# Substitutions in an antibody Fv against a Comamonas DUF2190 protein

The starting design was an antibody Fv that sat across several loops and a short helix of its target, a DUF2190 family protein from Comamonas. All structures and binding effects here were computed, and none was measured.

Target: MANKFYPKGAQKLLSGAINFSADTIKAVLVPAAYVYSDTHEFLSDLGAVVGAAVELQNKVVTGGVFDADDISFGAVAAGSTVKAIALFKDTGSAATSPLLAYYDVVTGFPFSTNGSEVSTPWSDGPAKILSLV

Starting design: VH: QVQLQQSGPRLVRPSQTLSLTCAISGDSISSEGIAWSWIRQSPSRGLEWLGRTVVYEEPRNDYAVSVKSRITVNPDTSRNQFTLQLNSVTPEDTALYYCARIKEAEETFSEYIDYWGQGTLVTVSS VL: QSALTQPASVSGSPGQSITISCTGTSSDVGGLLYVSWYQQHPDKAPKVLLYENSKRPSGVSSRFSGSKSGNTASLTISGLQAEDQADYHCSSFLPGGTFVFGGGTKLTVL

This is the structural model for those sequences.
Amino acid sequence: MANKFYPKGAQKLLSGAINFSADTIKAVLVPAAYVYSDTHEFLSDLGAVVGAAVELQNKVVTGGVFDADDISFGAVAAGSTVKAIALFKDTGSAATSPLLAYYDVVTGFPFSTNGSEVSTPWSDGPAKILSLV
Amino acid sequence: QVQLQQSGPRLVRPSQTLSLTCAISGDSISSEGIAWSWIRQSPSRGLEWLGRTVVYEEPRNDYAVSVKSRITVNPDTSRNQFTLQLNSVTPEDTALYYCARIKEAEETFSEYIDYWGQGTLVTVSS
Amino acid sequence: QSALTQPASVSGSPGQSITISCTGTSSDVGGLLYVSWYQQHPDKAPKVLLYENSKRPSGVSSRFSGSKSGNTASLTISGLQAEDQADYHCSSFLPGGTFVFGGGTKLTVL
């Protein structure tokens, strides 16, 4: 997976407004209509997402590297095209939930949903999900 | 029991500012998962979303590209109301204006309008 | 930015079923994801009938149903009644925190 911070998310990380260990971090499947922009700051900038958001579990931050359990998005209704995964901090509303990371280089992406289970294992490489080093 | 009550002038001269107010009862302007919006309707363009304000947690405004340079939506938390200001109006801004409550669907984050104000017909003419 | 396309008018007789379409104007695969539908009687504000393509808010008759296939959403009204005569609008929430509406469909009940 390519590691790509949203600039505004990185700003909040560096200023101490986001804590990957303590905060609720979720992943979403990003629809093909979305076009990444460095100006995007909140989850609502994606518009609607494909399927439901999934909370990352058993998060670990070690030596500037973030990891967590692999996730499944469950069965995802047919008829959507997914181009990416995005990470965000959940604050209770999409309009106020900061975007953190965007992954568009993922094995098997883009793909069309067909009602089957969608899962995405995180990288086992040294960068894991996300690395500052 | 959410009600949106609109008020403001019905006649505005060209080049002036159109100003409307929406008073909220049965809900708080600061409610989680809620945005407050202005929408207009005309025979030639149908329904047209203009913009919104979100007050929960961190304030945010989003505006339609067609009016972005002229529009402001202002929340007033002390009065539980929000306003539309549309600068430099022309006769093409003549329309029926609605305020609205936008609700975020919990799982998909899609948004929809669940309550509408009564509408205010605003005429822009000399 | 993209307008949603609806037929300008449809008609039906009491007791029949009718369907109103809403098609995204974008040719890309991610055009129309989730649609809401609004009913508007003459001289009244719109009211929501459906959201997320097919979900009904409390108080909306089960005669109103919705579906989406590809870039086309559909509103179906079964058991058509005289009070169903109204304008019907589709809408979608798009990237950038914006809404778009269809042009509206006038339903006439004969």

Binder residues carry the prefix VH or VL, and unprefixed residues belong to the target. Numbering is sequential along each chain.

In CDR-H3, VH Phe109 lay against Leu43, Val49, Ala53, Phe88 and Ala94. All three heavy-chain CDRs met the loop from Thr91 to Thr96, while VH Arg60 formed a salt bridge with Asp45 in the helix. CDR-L3 also bordered that helix, and CDR-L1 covered Pro31, Ala48 and Val50.

## Round 1: VH F109K

All told, the VH F109K variant was predicted to bind far more weakly than the start. It had no reliable pose, so its contacts were unknown. The phenylalanine had occupied a hydrophobic patch, where burying a charged lysine would probably be costly.

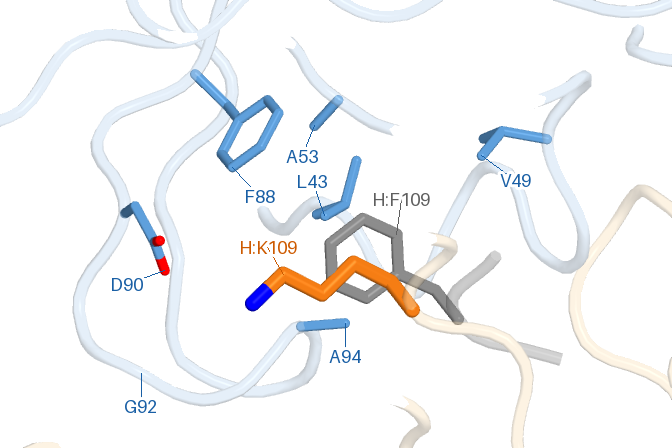
VH F109K, with the old side chain gray, the new one orange, and target residues including Leu43, Val49 and Phe88 blue. Dashes in these pictures mark polar contacts in a single prediction; the discussion ignores those that don't recur across predictions.

## Round 2: VH T108S and VH F109E

With VH T108S and F109E swapped in, the Fv ended up a far weaker predicted binder. It could not be placed with confidence. VH Thr108 had bonded to Val49 through backbone atoms, which serine retains, so replacing the neighbouring ring with a charge was the likelier cause.

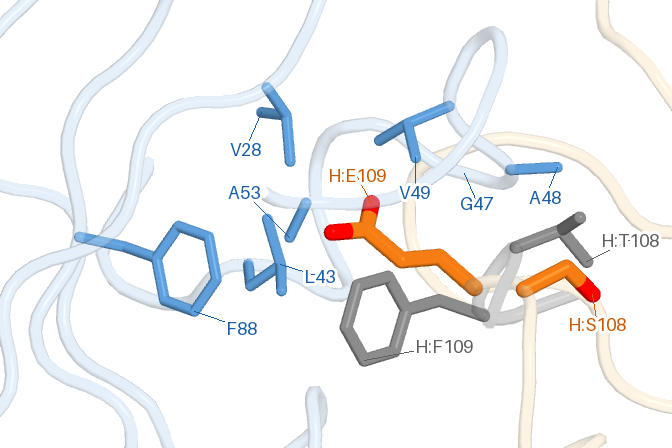
VH T108S and F109E laid onto the earlier pose, near Leu43, Val49 and Phe88.

## Round 3: VL L33I

VL L33I vs. the running best: far weaker predicted binding. The leucine had rested on Pro31, Ala48 and Val50, whereas the variant's placement was uncertain. Isoleucine is similarly hydrophobic but branches nearer the backbone, suggesting that shape mattered in this part of CDR-L1.

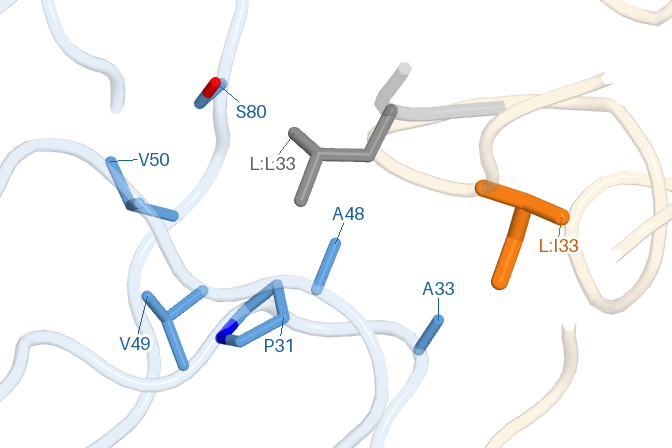
VL L33I beside Pro31, Ala48 and Val50.

## Round 4: VL G97S

Under VL G97S, interaction with the target was predicted to be favoured, and the substitution was kept. This CDR-L3 glycine had only grazed Ser44. Serine hydrogen-bonded to the backbones and side chains of Ser44 and Asp45, so a small hydroxyl apparently suited this polar stretch of helix. VL Phe93 also gained contact with Ser44, and VH Arg60 with Ala95, although VH Asp62 came near the like-charged Asp45.

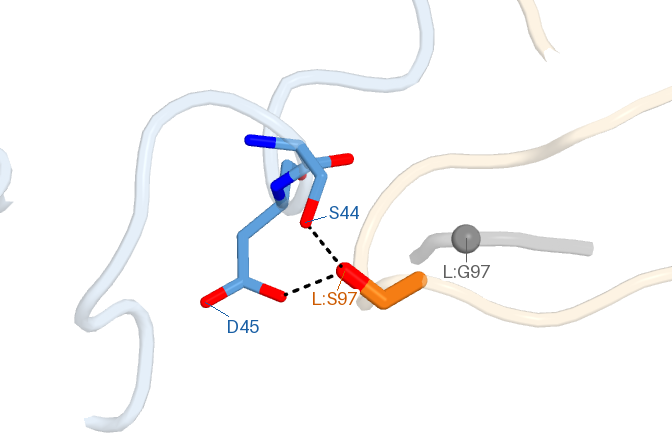
VL G97S beside Ser44 and Asp45.

## Round 5: VH G33K

Overall, the VH G33K variant bound more strongly in the model and became the running best. The CDR-H1 glycine had scarcely reached Ser93. Lysine lay against Gly92, hydrogen-bonded to that residue's backbone, and used its own backbone to bond with Ser93. These gains seemingly outweighed a lost hydrogen bond between VH Glu104 and Ser93.

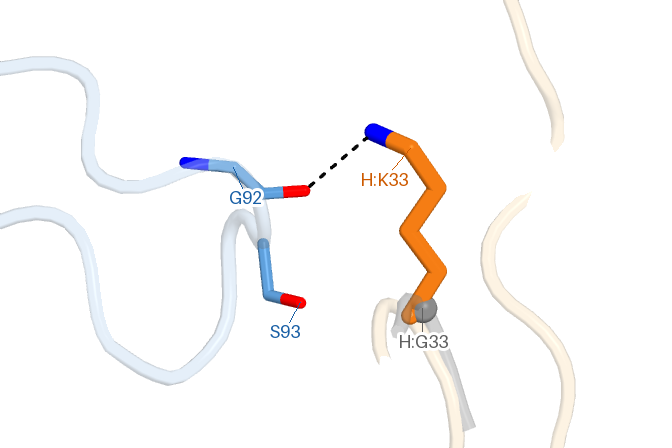
VH G33K beside Gly92 and Ser93.

## Round 6: VH A35L and VH I113F

Swapping in VH A35L and I113F gave a stronger predicted binder, and both were carried forward. Neither original residue had touched the target consistently. VH Leu35 now reached Ala95, and VH Val54 gained contact with Thr96, while VH Phe113 made no lasting contact. Added nonpolar packing may have helped, but neither substitution was tested alone.

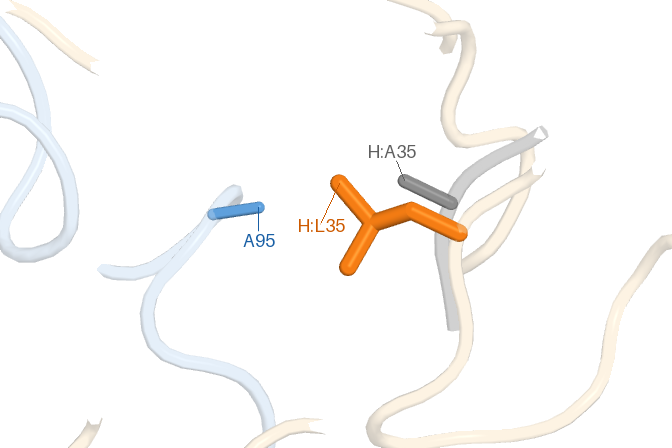
VH A35L beside Ala95.

## Round 7: VH E104D

Against the running best, VH E104D was computed to bind far more weakly. The CDR-H3 glutamate had packed against Ser93 and Ala94 and hydrogen-bonded to the Ala94 backbone. Aspartate merely brushed Ala94, and VH Lys33 lost its bonds to Gly92 and Ser93. With the charge unchanged, shorter reach was the probable cause.

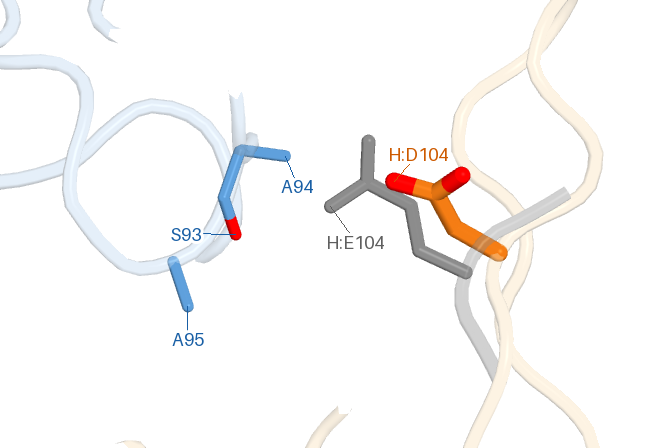
VH E104D beside Ser93, Ala94 and Ala95.

## Round 8: VH E107Y

Under VH E107Y, binding was predicted to be disfavoured. Both side chains only skimmed the loop around Val49 and Gly51, but other contacts changed. VH Thr108 lost its backbone bond to Val49, VH Phe109 left Ala53, and VH Lys33 lost its bond to Ser93 as VH Glu104 regained one. The bulky ring may have displaced CDR-H3.

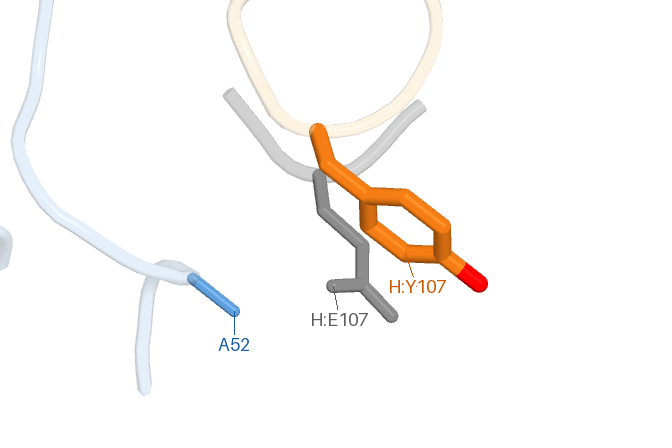
VH E107Y beside Ala52.

## Round 9: VH K33L

On balance, the VH K33L variant was expected to bind more weakly. Leucine touched Ser93 but lacked lysine's hydrogen bonds, and VH Glu32 lost contact with Gly92. VH Glu104 bonded to Ser93 and VH Glu107 met Ala52, evidently without compensating. Like glycine, leucine has no side-chain donor to offer a backbone carbonyl, which may explain lysine's advantage over both.

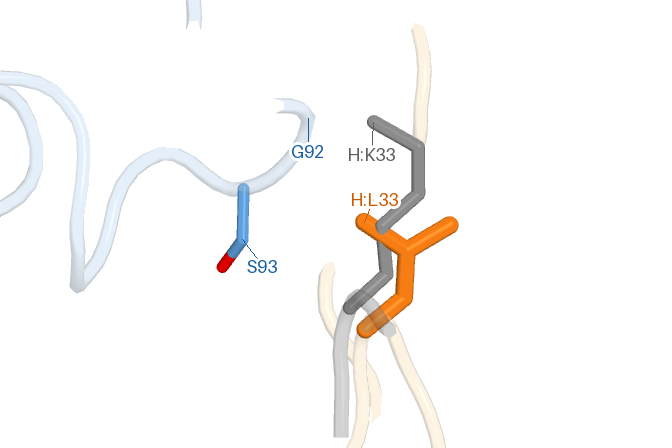
VH K33L beside Gly92 and Ser93.

## Round 10: VH P59V and VH S110V

With VH P59V and S110V in place, the Fv ended up a stronger predicted binder, and both were retained. VH Val110 packed against Ala48, which serine had hardly touched, a plausible match of small nonpolar groups. VH position 59 made no steady contact before or after, though the adjacent VH Arg60 gained a hydrogen bond to Ser44. Either substitution could have contributed.

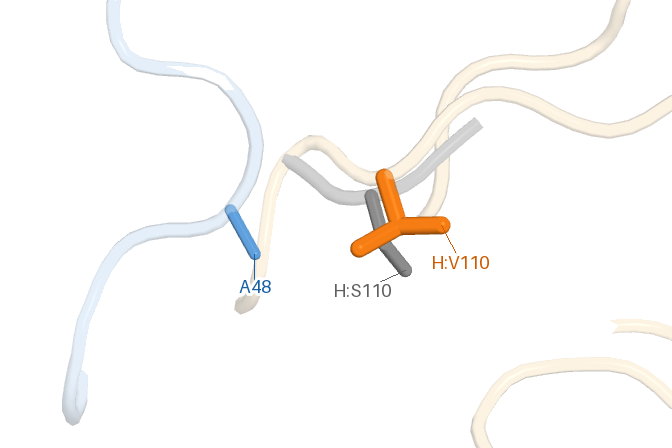
VH S110V beside Ala48.

## Round 11: VH R52L

VH R52L vs. the running best: weaker in the model. The CDR-H2 arginine had hydrogen-bonded to Ser44, whereas leucine made no persistent contact. Losing that polar link apparently cost more than was recovered through a new bond from the VH Tyr56 backbone to Thr96 and the separation of VH Asp62 from Asp45.

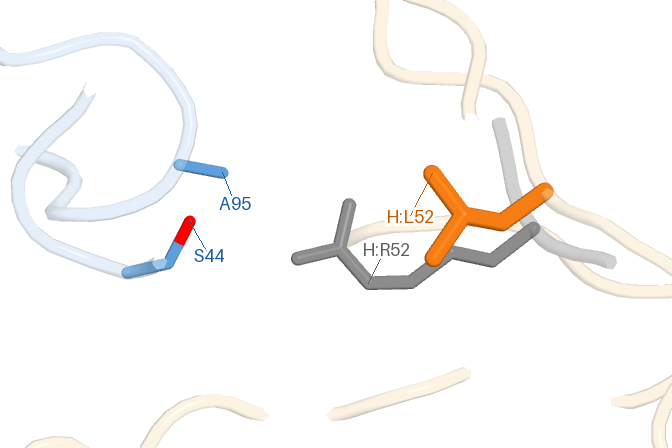
VH R52L beside Ser44 and Ala95.

## Round 12: VH R60Y and VL S97F

Under VH R60Y with VL S97F, the predicted interaction was heavily disfavoured. Tyrosine kept contact with Phe42 and reached Thr96, but gave up arginine's Asp45 salt bridge and its hydrogen bonds to Ser44 and Ala95. Phenylalanine leaned on Asp45 without serine's hydrogen bonds. Aromatic packing seemed a poor replacement for this polar network, although the two effects could not be separated.

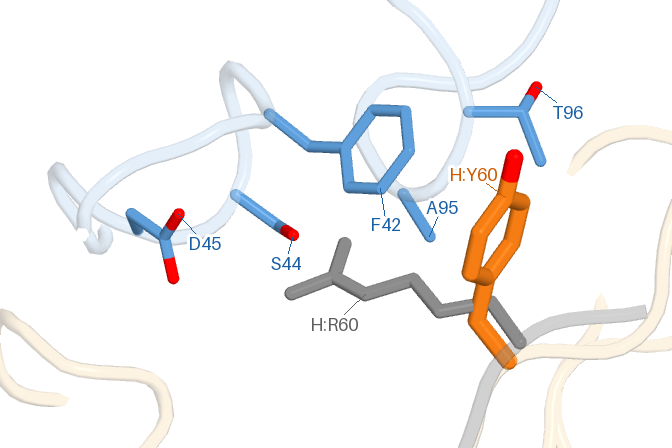
VH R60Y among Phe42, Ser44, Asp45, Ala95 and Thr96.

## Round 13: VH Y56T

All told, the VH Y56T variant was predicted to bind about as well as the running best, and it was not adopted. The CDR-H2 tyrosine had bonded to the Thr91 backbone and covered Gly92 and Ser93. Threonine touched Thr96 instead, and VH Glu57 lost contact with Thr91. The tyrosine's contacts therefore appeared replaceable.

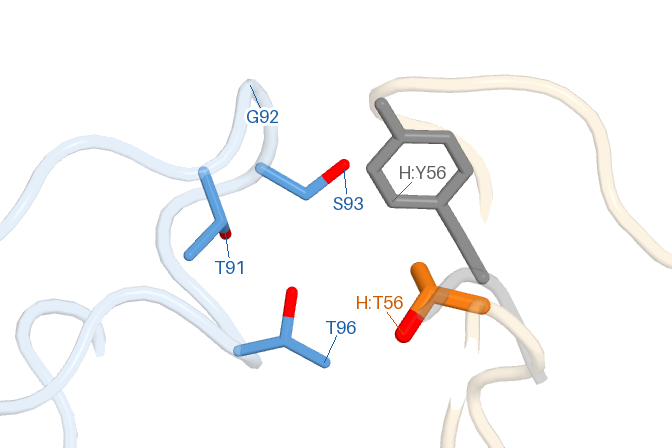
VH Y56T beside Thr91, Gly92, Ser93 and Thr96.

## Round 14: VH V54L

Swapping in VH V54L left a weaker predicted binder. Leucine met Ala95 and Thr96 as valine had. However, VH Leu35 left Ala95, and the bonds from VH Lys33 to Ser93 and VH Tyr56 to Thr91 disappeared, although VH Glu104 bonded to Ser93. The larger side chain may have crowded its neighbours.

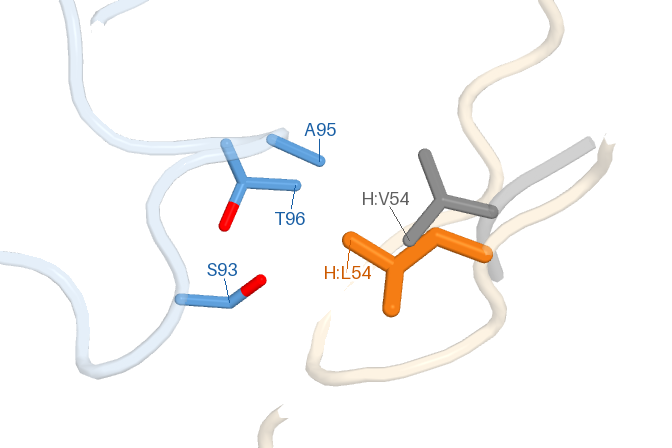
VH V54L beside Ser93, Ala95 and Thr96.

## Round 15: VH E107A and VL G30A

VH E107A with VL G30A vs. the running best: roughly equivalent in predicted binding, so neither was kept. Packing from VH position 107 onto Gly51 and Ala52 faded to a light touch, and VL position 30 lost its faint contact with Ala33. Unless the effects cancelled, the glutamate was dispensable, which pointed to bulk as the problem in round 8.

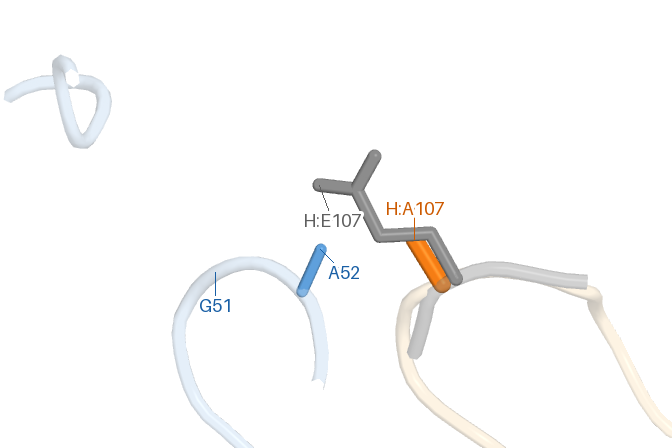
VH E107A beside Gly51 and Ala52.

## Round 16: VL L32Y

Under VL L32Y, computed binding was essentially unaffected, and the running best stood. Leucine had made no steady contact, while tyrosine lay across Pro31, Ala48, Val49 and Val50. VL Leu33 lost contact with Pro31, but the contacts did not fully explain why so much new packing brought no benefit.

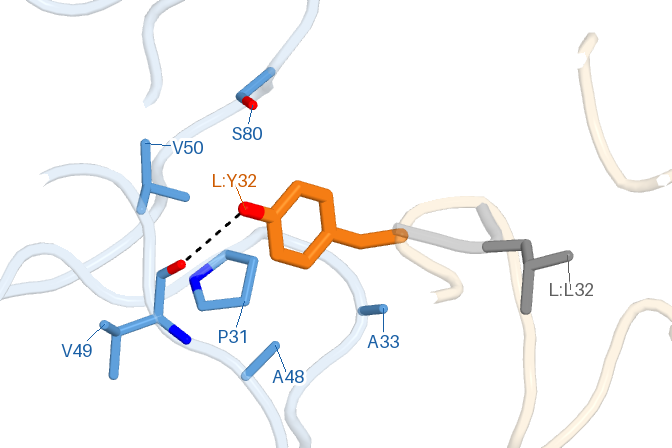
VL L32Y beside Pro31, Ala48, Val49 and Val50.

## Round 17: VH V54I and VL G96R

Taken together, VH V54I and VL G96R weakened predicted binding. Isoleucine still met Ala95 and Thr96, and arginine preserved glycine's backbone bond with Asp45. Nearby, however, VH Leu35 lost Ala95, as in round 14, and VL Ser97 lost its bond to the Asp45 backbone. Extra bulk at either site could have been responsible.

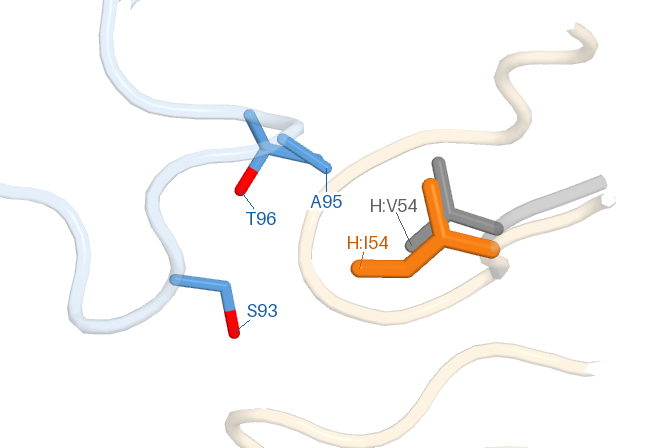
VH V54I beside Ser93, Ala95 and Thr96.

## The best design and what the target favoured

The best design came from round 10 and combined VH G33K, A35L, P59V, S110V and I113F with VL G97S. It was predicted to bind far better than the start, with a confidently modelled interface.

Final design: VH: QVQLQQSGPRLVRPSQTLSLTCAISGDSISSEKILWSWIRQSPSRGLEWLGRTVVYEEVRNDYAVSVKSRITVNPDTSRNQFTLQLNSVTPEDTALYYCARIKEAEETFVEYFDYWGQGTLVTVSS VL: QSALTQPASVSGSPGQSITISCTGTSSDVGGLLYVSWYQQHPDKAPKVLLYENSKRPSGVSSRFSGSKSGNTASLTISGLQAEDQADYHCSSFLPGSTFVFGGGTKLTVL

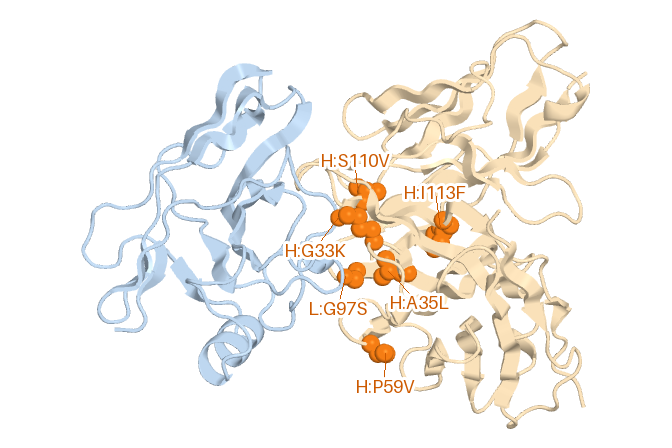
The final complex, with the target pale blue, the binder pale orange, and side chains that differ from the start as orange spheres.

At the target's nonpolar surfaces, the predictions favoured phenylalanine at VH 109 against Leu43 and Val49, and leucine at VL 33 near Ala48. Leucine at VH 35 and valine at VH 110 added packing, though each was tested only in a pair.

At Ser44 and Asp45, they favoured polar partners: serine at VL 97, arginine at VH 52 and probably arginine at VH 60. The loop from Gly92 to Thr96 was best served by long side chains able to hydrogen-bond to its backbone, lysine at VH 33 and glutamate at VH 104, beside a compact valine at VH 54.

The predictions argued against charge at VH 109, isoleucine at VL 33, a shorter acid at VH 104, extra bulk at VH 54 or VH 107, and paired aromatics at VH 60 and VL 97. Even conservative substitutions could be costly, and the contacts lost often belonged to neighbouring residues.